# Nanobody mutations at the interface with RPABC3

The target was RPABC3, a subunit of eukaryotic DNA-directed RNA polymerases I, II and III.

Target sequence: MAGVLFEDIFNVKDMDPEGKKFDRVSRLHCESESFKMDLILDINSWLYPMELGDKFRLVLATTLREDGCPDSGEYNPMEHEGTRADSFEYVMYGKIYRIEGDEAHNEASRLSAYVSFGGLLMRLQGDANNLHGFEVDQHMYLLMKRLAF

Starting nanobody, numbered sequentially along the chain: QVQLVESGGGLVQAGDSLRLACAASGITSSKSAIGWFRQAPGKEREYIARIISSSGRTYYADSVKGRYTISRDNAKNTAYLQMNSLKPEDTANYYCAAVVMDYTLHEVDIKEYWGQGTQVTVSS

Folding the sequences together gives this model.
């Protein structure tokens, strides 16, 4: 899992439960299949519409390089043939701005991580062990690919 | 540089069909969507339809569902709007729009591009 902070498959359980905030933004409420994570995620629904019951693969990564090496440093176009994002349908880049105890559960070992992708918000909640490596001010890429039935 | 050029508008009679084309140049990303909007005089711009490049999924506003079909010719990089059973209330300036995701080192950008519009007039 080089350069990957978190990966799971999520199921869209609800959309825009409090009404739409913006015309081209949808707020997804999702549950993971593997790690019992709860996800709230804003997406550009004009570009990447999702529907109730859709499943998707979510990858949170520190770099788009497939080898997991940091993507800082000098750019060399002769060495770049592809990125991690090439196999995904939707990409965002953002920063963790808050990590706190999960208010929905009575356990100190559950955390909520809050990420802003240029004003589009994500909350990822679950067992703290699944949020290993998450730190406030850390940048990440969000990668999504809808799974076929 | 992304450019969108609409064509195919004109004057037709109620019940006629018309096919609009949007020639899109400079869009190299599969992470994009192309669609159509229209604006009648004195009214707000109205969403009509769009096609998602990555999946080929199409979406339609309720006002045109069943009468309009959006499609794309990838070889020509052109999106089409087939408009059938046209009514006088379909009279408007029709705009092509594209939303394109571009990503680079430490940056993901979502840009909107608009064409100049093509007039469709449906007489009764």
């Amino acid at each position: 899992m080089a350069g990957v902070l978190f990966e799971d498959i999520f199921n869209v359980k609800d959309m825009d439960p409090e009404g739409k905030k913006f015309d081209r933004v949808s707020r997804l409420h999702c549950e993971s299949e593997s790690f019992k994570m709860d996800l709230i995620l804003d997406i550009n629904s004009w570009l990447y519409p999702m529907e109730l019951g859709d499943k998707f693969r979510l990858v949170l990564a520190t770099t788009l390089r497939e080898d997991g090496c940091p993507d800082s440093g000098e750019y060399n176009p002769m060495e770049h043939e592809g990125t991690r994002a090439d196999s995904f349908e939707y990409v965002m880049y953002g920063k963790i701005y808050r990590i706190e105890g999960d208010e929905a559960h009575n356990e100190a070992s559950r955390l909520s991580a809050y990420v802003s992708f240029g004003g589009l918000l994500m909350r990822l909640q679950g067992d703290a062990n699944n949020l290993h490596g998450f730190e406030v001010d850390q940048h990440m890429y969000l990668l999504m690919k809808r799974l076929a039935f | 540089q992304v450019q969108l050029v609409e064509s195919g508008g004109g004057l037709v009679q109620a019940g006629d069909s018309l096919r609009l084309a949007c020639a899109a140049s400079g869009i190299t990303s599969s992470k994009s969507a192309i669609g159509w909007f229209r604006q009648a005089p004195g009214k707000e711009r109205e969403y009509i339809a769009r096609i998602i490049s990555s999946s080929g999924r199409t979406y339609y506003a309720d006002s045109v569902k069943g009468r309009y079909t959006i499609s794309r010719d990838n070889a020509k990089n052109t999106a089409y709007l087939q408009m059938n059973s046209l009514k006088p209330e379909d009279t408007a300036n029709y705009y092509c729009a594209a939303v394109v995701m571009d990503y680079t080192l430490h940056e993901v950008d979502i840009k909107e591009y608009w064409g100049q519009g093509t007039q469709v007039t449906v007489s009764s």

All structures and binding effects here were computed, and would need to be confirmed by experiment.

## CDR1 and CDR2 beside target Glu89 and Glu51

The first step, K31R/S32Y, was predicted to boost binding and became the current lead. Like the lysine before it, Arg31 hydrogen-bonded to the target backbone at Ala85 and Phe88 and lay against Glu89, although it lost contact with Val91. Tyr32 only grazed target Leu47, as serine had. Binder Tyr103 gained a hydrogen bond to target Thr83, but the contacts did not clearly explain the improvement.

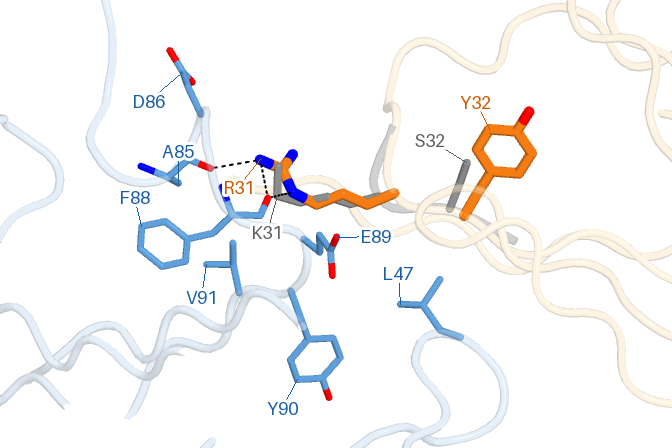
K31R/S32Y near target Leu47, Ala85, Phe88 and Glu89, with old side chains in gray, new ones in orange and target residues in blue. Throughout, dashed lines are the polar contacts of just the one model drawn; the text follows the consensus of the predictions, so the two can differ.

With I34T/R57Y/Y59A, the nanobody was predicted to bind far more weakly, and the mutations were dropped. Arg57 had formed salt bridges with target Glu51 and Asp54, whereas the neutral tyrosine only rested on Pro49. Ala59 lost Tyr59's contact with target Pro49 and its hydrogen bond to Glu51. Position 34 had no steady contact either way, so weaker pairing with this acidic patch was a plausible cause.

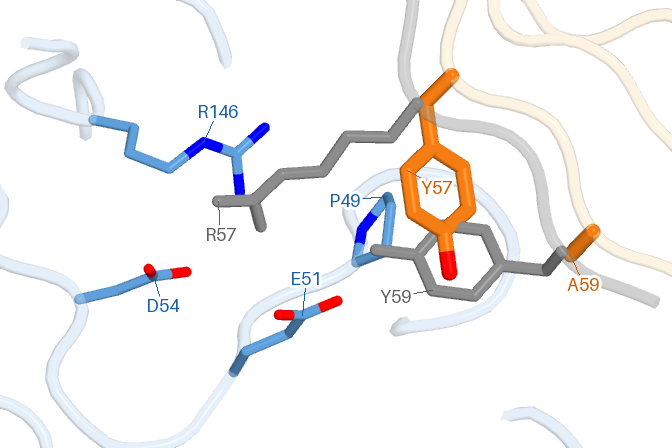
R57Y/Y59A beside target Pro49, Glu51, Asp54 and Arg146.

## The Val91–Tyr93 strand and the acidic patch of the target

Y103V/H106R made binding more likely, by the model, and was carried forward. In CDR3, Val103 kept only the contact with target Val91, giving up tyrosine's packing on Leu64 and Ala85 and its hydrogen bonds to Thr83 and Asp86. Arg106 retained histidine's contact with target Tyr93 and its main-chain hydrogen bond to Tyr141, and added a bond to the backbone of Asp71. The large aromatic at 103 appeared dispensable, though neither mutation could be credited alone.

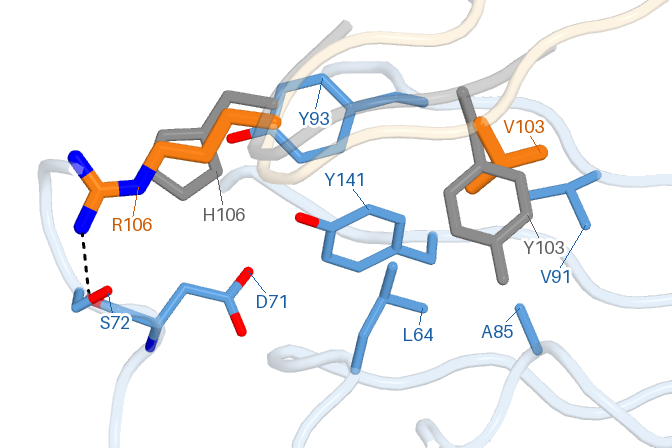
Y103V/H106R among target Leu64, Asp71, Ala85, Val91, Tyr93 and Tyr141.

I52V/R57Y was predicted to diminish binding sharply and was not kept. Val52 still lay against target Pro49, as isoleucine had. Tyr57 now hydrogen-bonded to target Glu51, but the salt bridges were again missing, and binder Tyr59 slipped off Pro49. The recurrence suggested that tyrosine was a poor substitute for arginine beside these carboxylates.

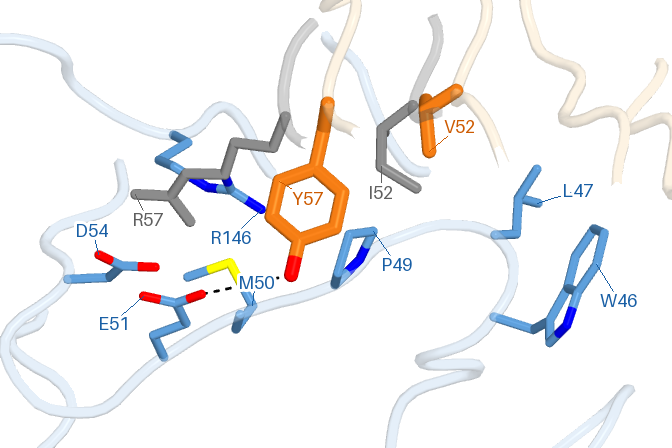
I52V/R57Y near target Pro49, Glu51, Asp54 and Arg146.

Predicted binding was essentially unchanged by T104M/V108I, so the current lead stood. Both threonine and methionine at 104 only brushed target Leu64 and Tyr141. Ile108 kept valine's packing on target Val91 and Met92 and also reached Tyr93, with no evident benefit from the extra bulk.

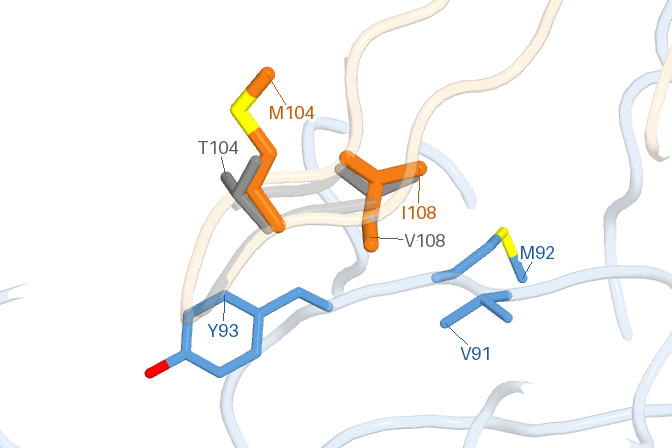
T104M/V108I, with target Val91, Met92 and Tyr93.

## Target Trp46 and the flanking contacts

The I34V/Y59R/L105M variant was much less likely to bind, by the model, and was set aside. Arg59 formed a salt bridge with target Glu51 but lost the tyrosine's packing on Pro49 and Glu51. Met105 traded target Asp71 for Arg65 and Thr83, kept Leu64, and made a main-chain hydrogen bond to Tyr141. Position 34 remained marginal, while binder Arg50 lost its bond to the backbone of target Ser45. The new charge pair may have been a poor exchange for the aromatic ring.

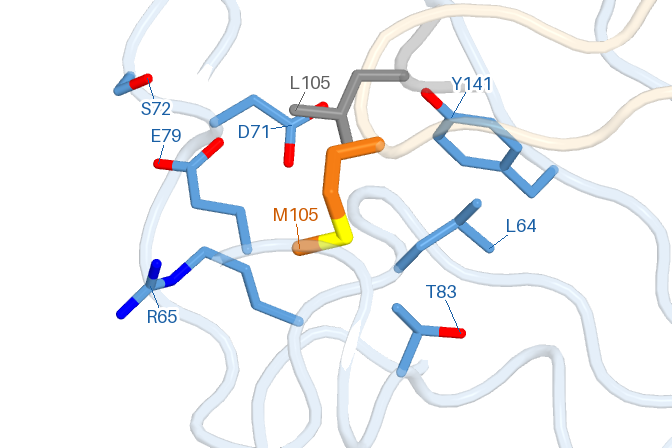
L105M near target Leu64, Arg65, Asp71, Thr83 and Tyr141.

R31Y/V99I gave far weaker predicted binding and was also discarded. Tyr31 hydrogen-bonded to the target backbone at Ala85 but no longer at Phe88, and it carried no positive charge to complement Glu89. Ile99 touched target Phe22, Trp46 and Leu47, just as valine had. Binder Arg57 and Tyr59 also lost their bonds to target Glu51, so the disturbance seemed to extend beyond the mutated sites.

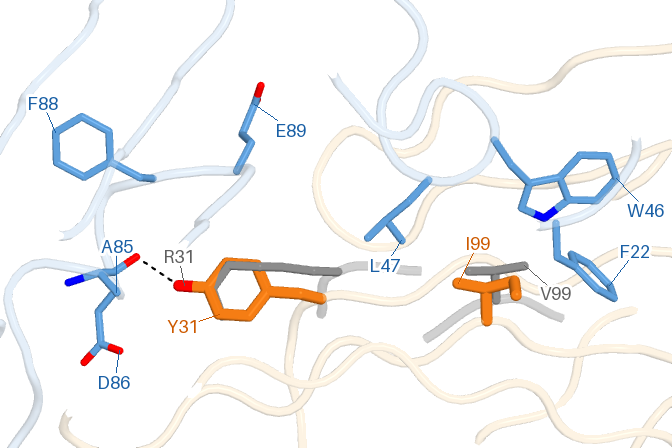
R31Y/V99I with target Phe22, Trp46, Leu47, Ala85, Phe88 and Glu89.

G35E/R50I/T104M was predicted to bind more weakly, leaving the current lead in place. Arg50 had packed on target Trp46 and hydrogen-bonded to the backbone of Ser45 and Trp46. Isoleucine kept the packing, added target Pro49 and removed a like-charge approach to Arg24, but could not donate those bonds. Glu35 placed a carboxylate against target Trp46, and Met104 stayed peripheral. Either the lost bonds or the added acid could have been responsible.

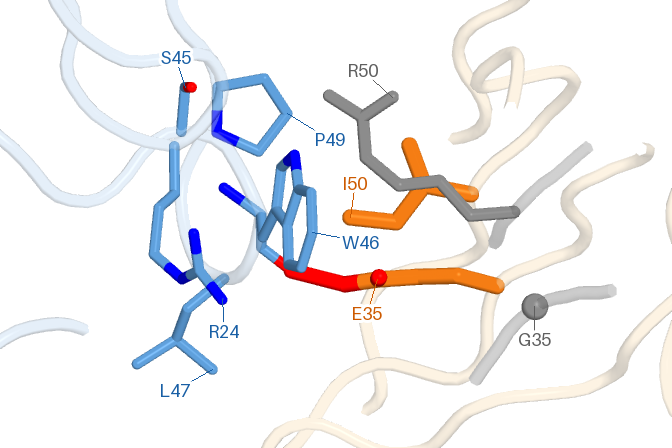
G35E/R50I around target Arg24, Ser45, Trp46, Leu47 and Pro49.

## CDR3 along target Leu47, Val91 and Tyr141

A98L/V108A made no appreciable difference to predicted binding and was not adopted. Position 98 had no steady target contact with either residue. Ala108 still reached target Val91 and Met92, and binder Ile110 picked up Leu47. Together with the isoleucine variant, this suggested that position 108 tolerated aliphatic side chains of several sizes.

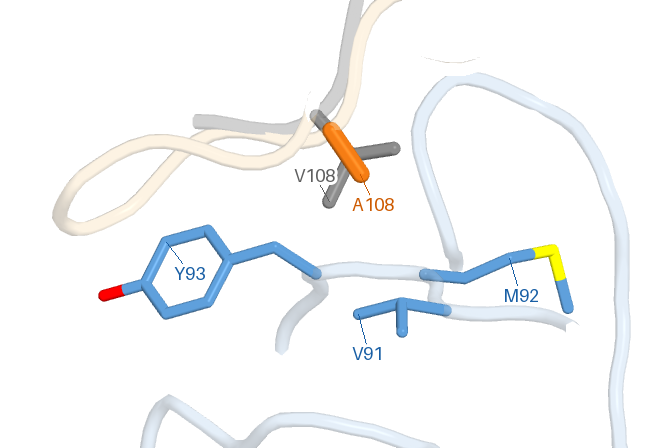
V108A against target Val91, Met92 and Tyr93.

By the model, R31K/R106G was about as likely to bind as the current lead, which was retained. Lys31 reproduced the arginine's contacts. Gly106 lost the packing on target Tyr93 but hydrogen-bonded through its main chain to Asp71 and Tyr141, suggesting that the backbone mattered more than the side chain here. Binder Arg57 lost its salt bridges without an evident penalty, so those bridges alone may not explain the earlier R57Y results.

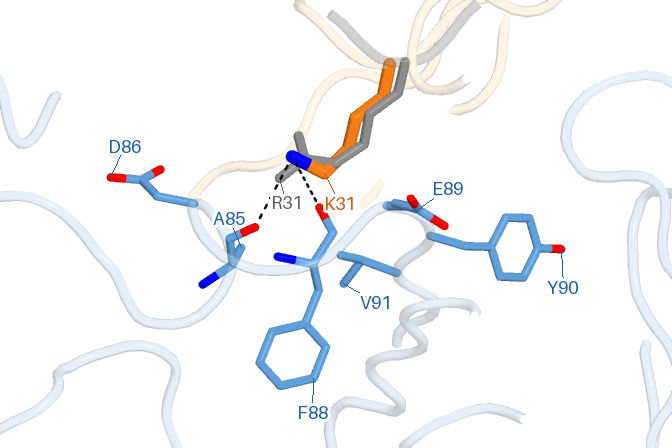
R31K beside target Ala85, Phe88, Glu89 and Val91.

I52M/A97Y/M101V greatly diminished predicted binding and was rejected. Met101 had spanned target Leu47, Tyr90 and Val91, whereas the shorter valine reached only Leu47. Tyr97 exchanged alanine's contact with target Phe22 for packing on Trp46 and a hydrogen bond to Arg24, and Met52 stayed on Pro49. Binder Ala33 lost target Leu47. Poorer filling of this hydrophobic surface was one possible cause, and the added bulk at 97 another.

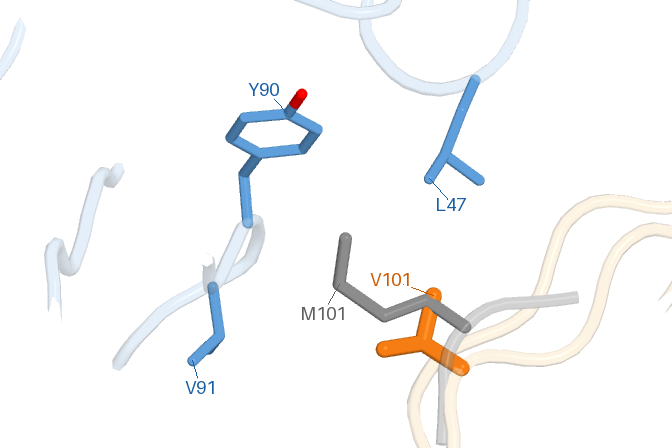
M101V near target Leu47, Tyr90 and Val91.

For R106A/I110F, the prediction was weaker binding, and the current lead was kept. Ala106 preserved the contact with target Tyr93 and the main-chain bond to Tyr141, but lost the bond to Asp71. Phe110 pressed on target Asn44, Leu47 and Tyr90, where isoleucine had made only glancing contact, and binder Ala33 again lost Leu47. Because glycine had been tolerated at 106, crowding by the new ring was plausible, though not isolated.

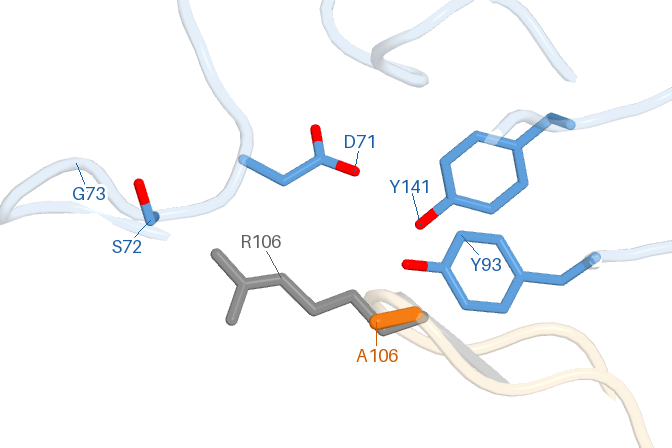
R106A with target Asp71, Tyr93 and Tyr141.

## The hydrophobic surface at target Leu47 and its polar rim

S54P/S55Q/M101F was predicted to bind much more weakly and was not carried forward. Pro54 lost serine's contact with target Glu89, which Gln55 touched instead. Phe101 kept target Leu47 and Val91 but exchanged Tyr90 for Met92. Binder Arg31 lost its bond to the backbone of target Phe88, although Arg57 gained a salt bridge with Glu89. A rigid ring may have fitted less well than flexible methionine, or proline may have strained CDR2.

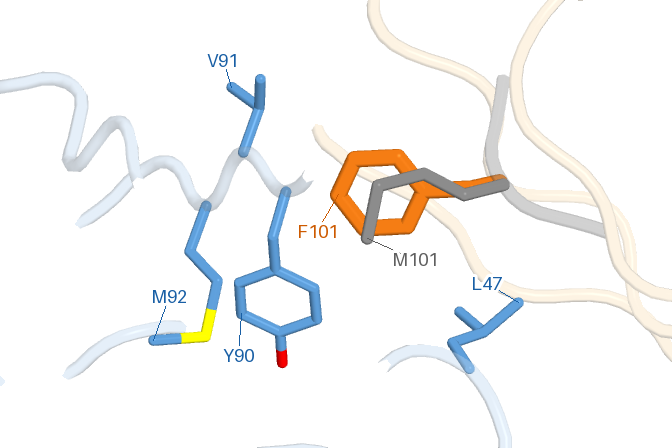
M101F among target Leu47, Tyr90, Val91 and Met92.

The A33V/L105V/E107Q variant was predicted to bind more tightly and became the current lead. Val33 presented a larger hydrophobic side chain to target Trp46 and Leu47, the same residues that alanine had touched. Val105 kept target Asp71 and released Leu64, while binder Arg106 lost its bond to Asp71. Gln107, like glutamate, only skimmed target Tyr93. Fuller packing at 33 or one less negative charge near an acidic surface might have helped, but the contacts did not settle the cause.

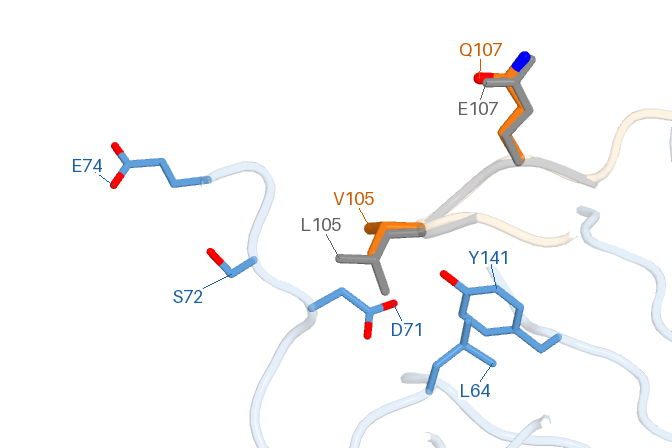
L105V/E107Q near target Leu64, Asp71, Glu74 and Tyr141.

R50Y/R57K/R106M was far less likely to bind, by the model, and was discarded. The complex could not be modelled with confidence, so its new contacts were unknown. The step removed the arginines that had bonded to the target backbone at Ser45 and Trp46, paired with Glu51 and Asp54, and packed on Tyr93. Given the tolerance for glycine at 106, the CDR2 mutations were the likelier cause.

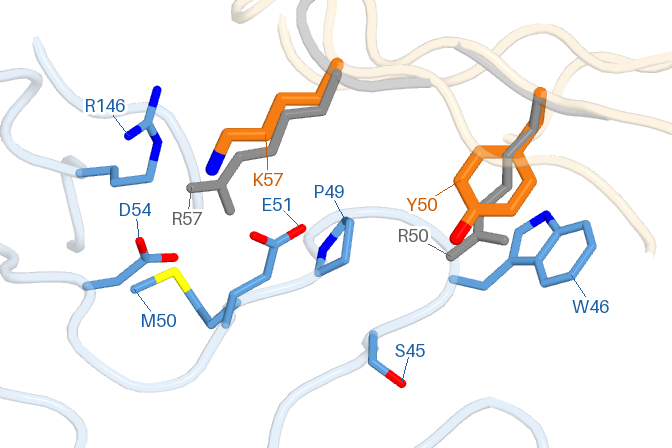
R50Y/R57K laid onto the earlier design's pose, with target Ser45, Trp46, Pro49, Glu51 and Asp54.

## The whole interface

The best design carried K31R/S32Y/A33V/Y103V/L105V/H106R/E107Q. It was predicted to bind far more tightly than the starting nanobody, and its interface was modelled with confidence.

Final sequence: QVQLVESGGGLVQAGDSLRLACAASGITSSRYVIGWFRQAPGKEREYIARIISSSGRTYYADSVKGRYTISRDNAKNTAYLQMNSLKPEDTANYYCAAVVMDVTVRQVDIKEYWGQGTQVTVSS

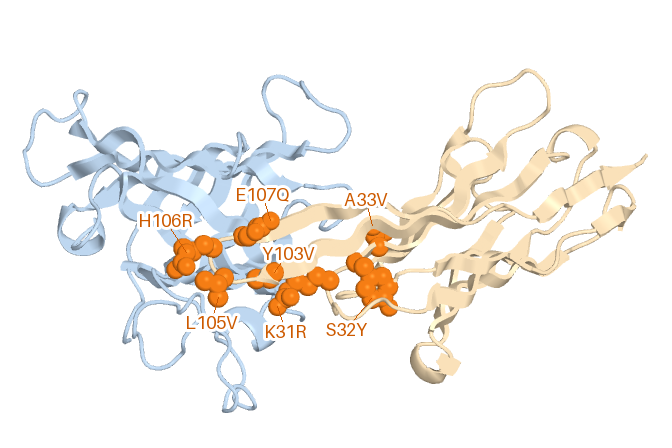
The final complex, with the target in pale blue, the binder in pale orange and side chains that differ from the start as orange spheres.

The predictions favored hydrophobic cover for target Trp46 and Leu47, supplied by binder Val33, Val99 and Met101 and by framework Phe37 and Tyr47. Methionine at 101 also reached target Tyr90 and Val91, while binder Ile52 and Tyr59 covered Pro49. Around this core they favored basic hydrogen-bond donors: arginine or lysine at 31 for the target backbone at Ala85 and Phe88, arginine at 50 for that of Ser45 and Trp46, and arginine at 57 beside Glu51 and Asp54. In CDR3, valine sufficed at 103 and 105, position 108 accepted several aliphatic residues, and position 106 appeared to serve mainly through its main-chain bond to target Tyr141.

The predictions disfavored variants that replaced binder Arg50, Arg57, Tyr59 or Met101, or put aromatic rings at 31, 97 or 110. Because every step combined mutations, these preferences remained inferences about the individual positions.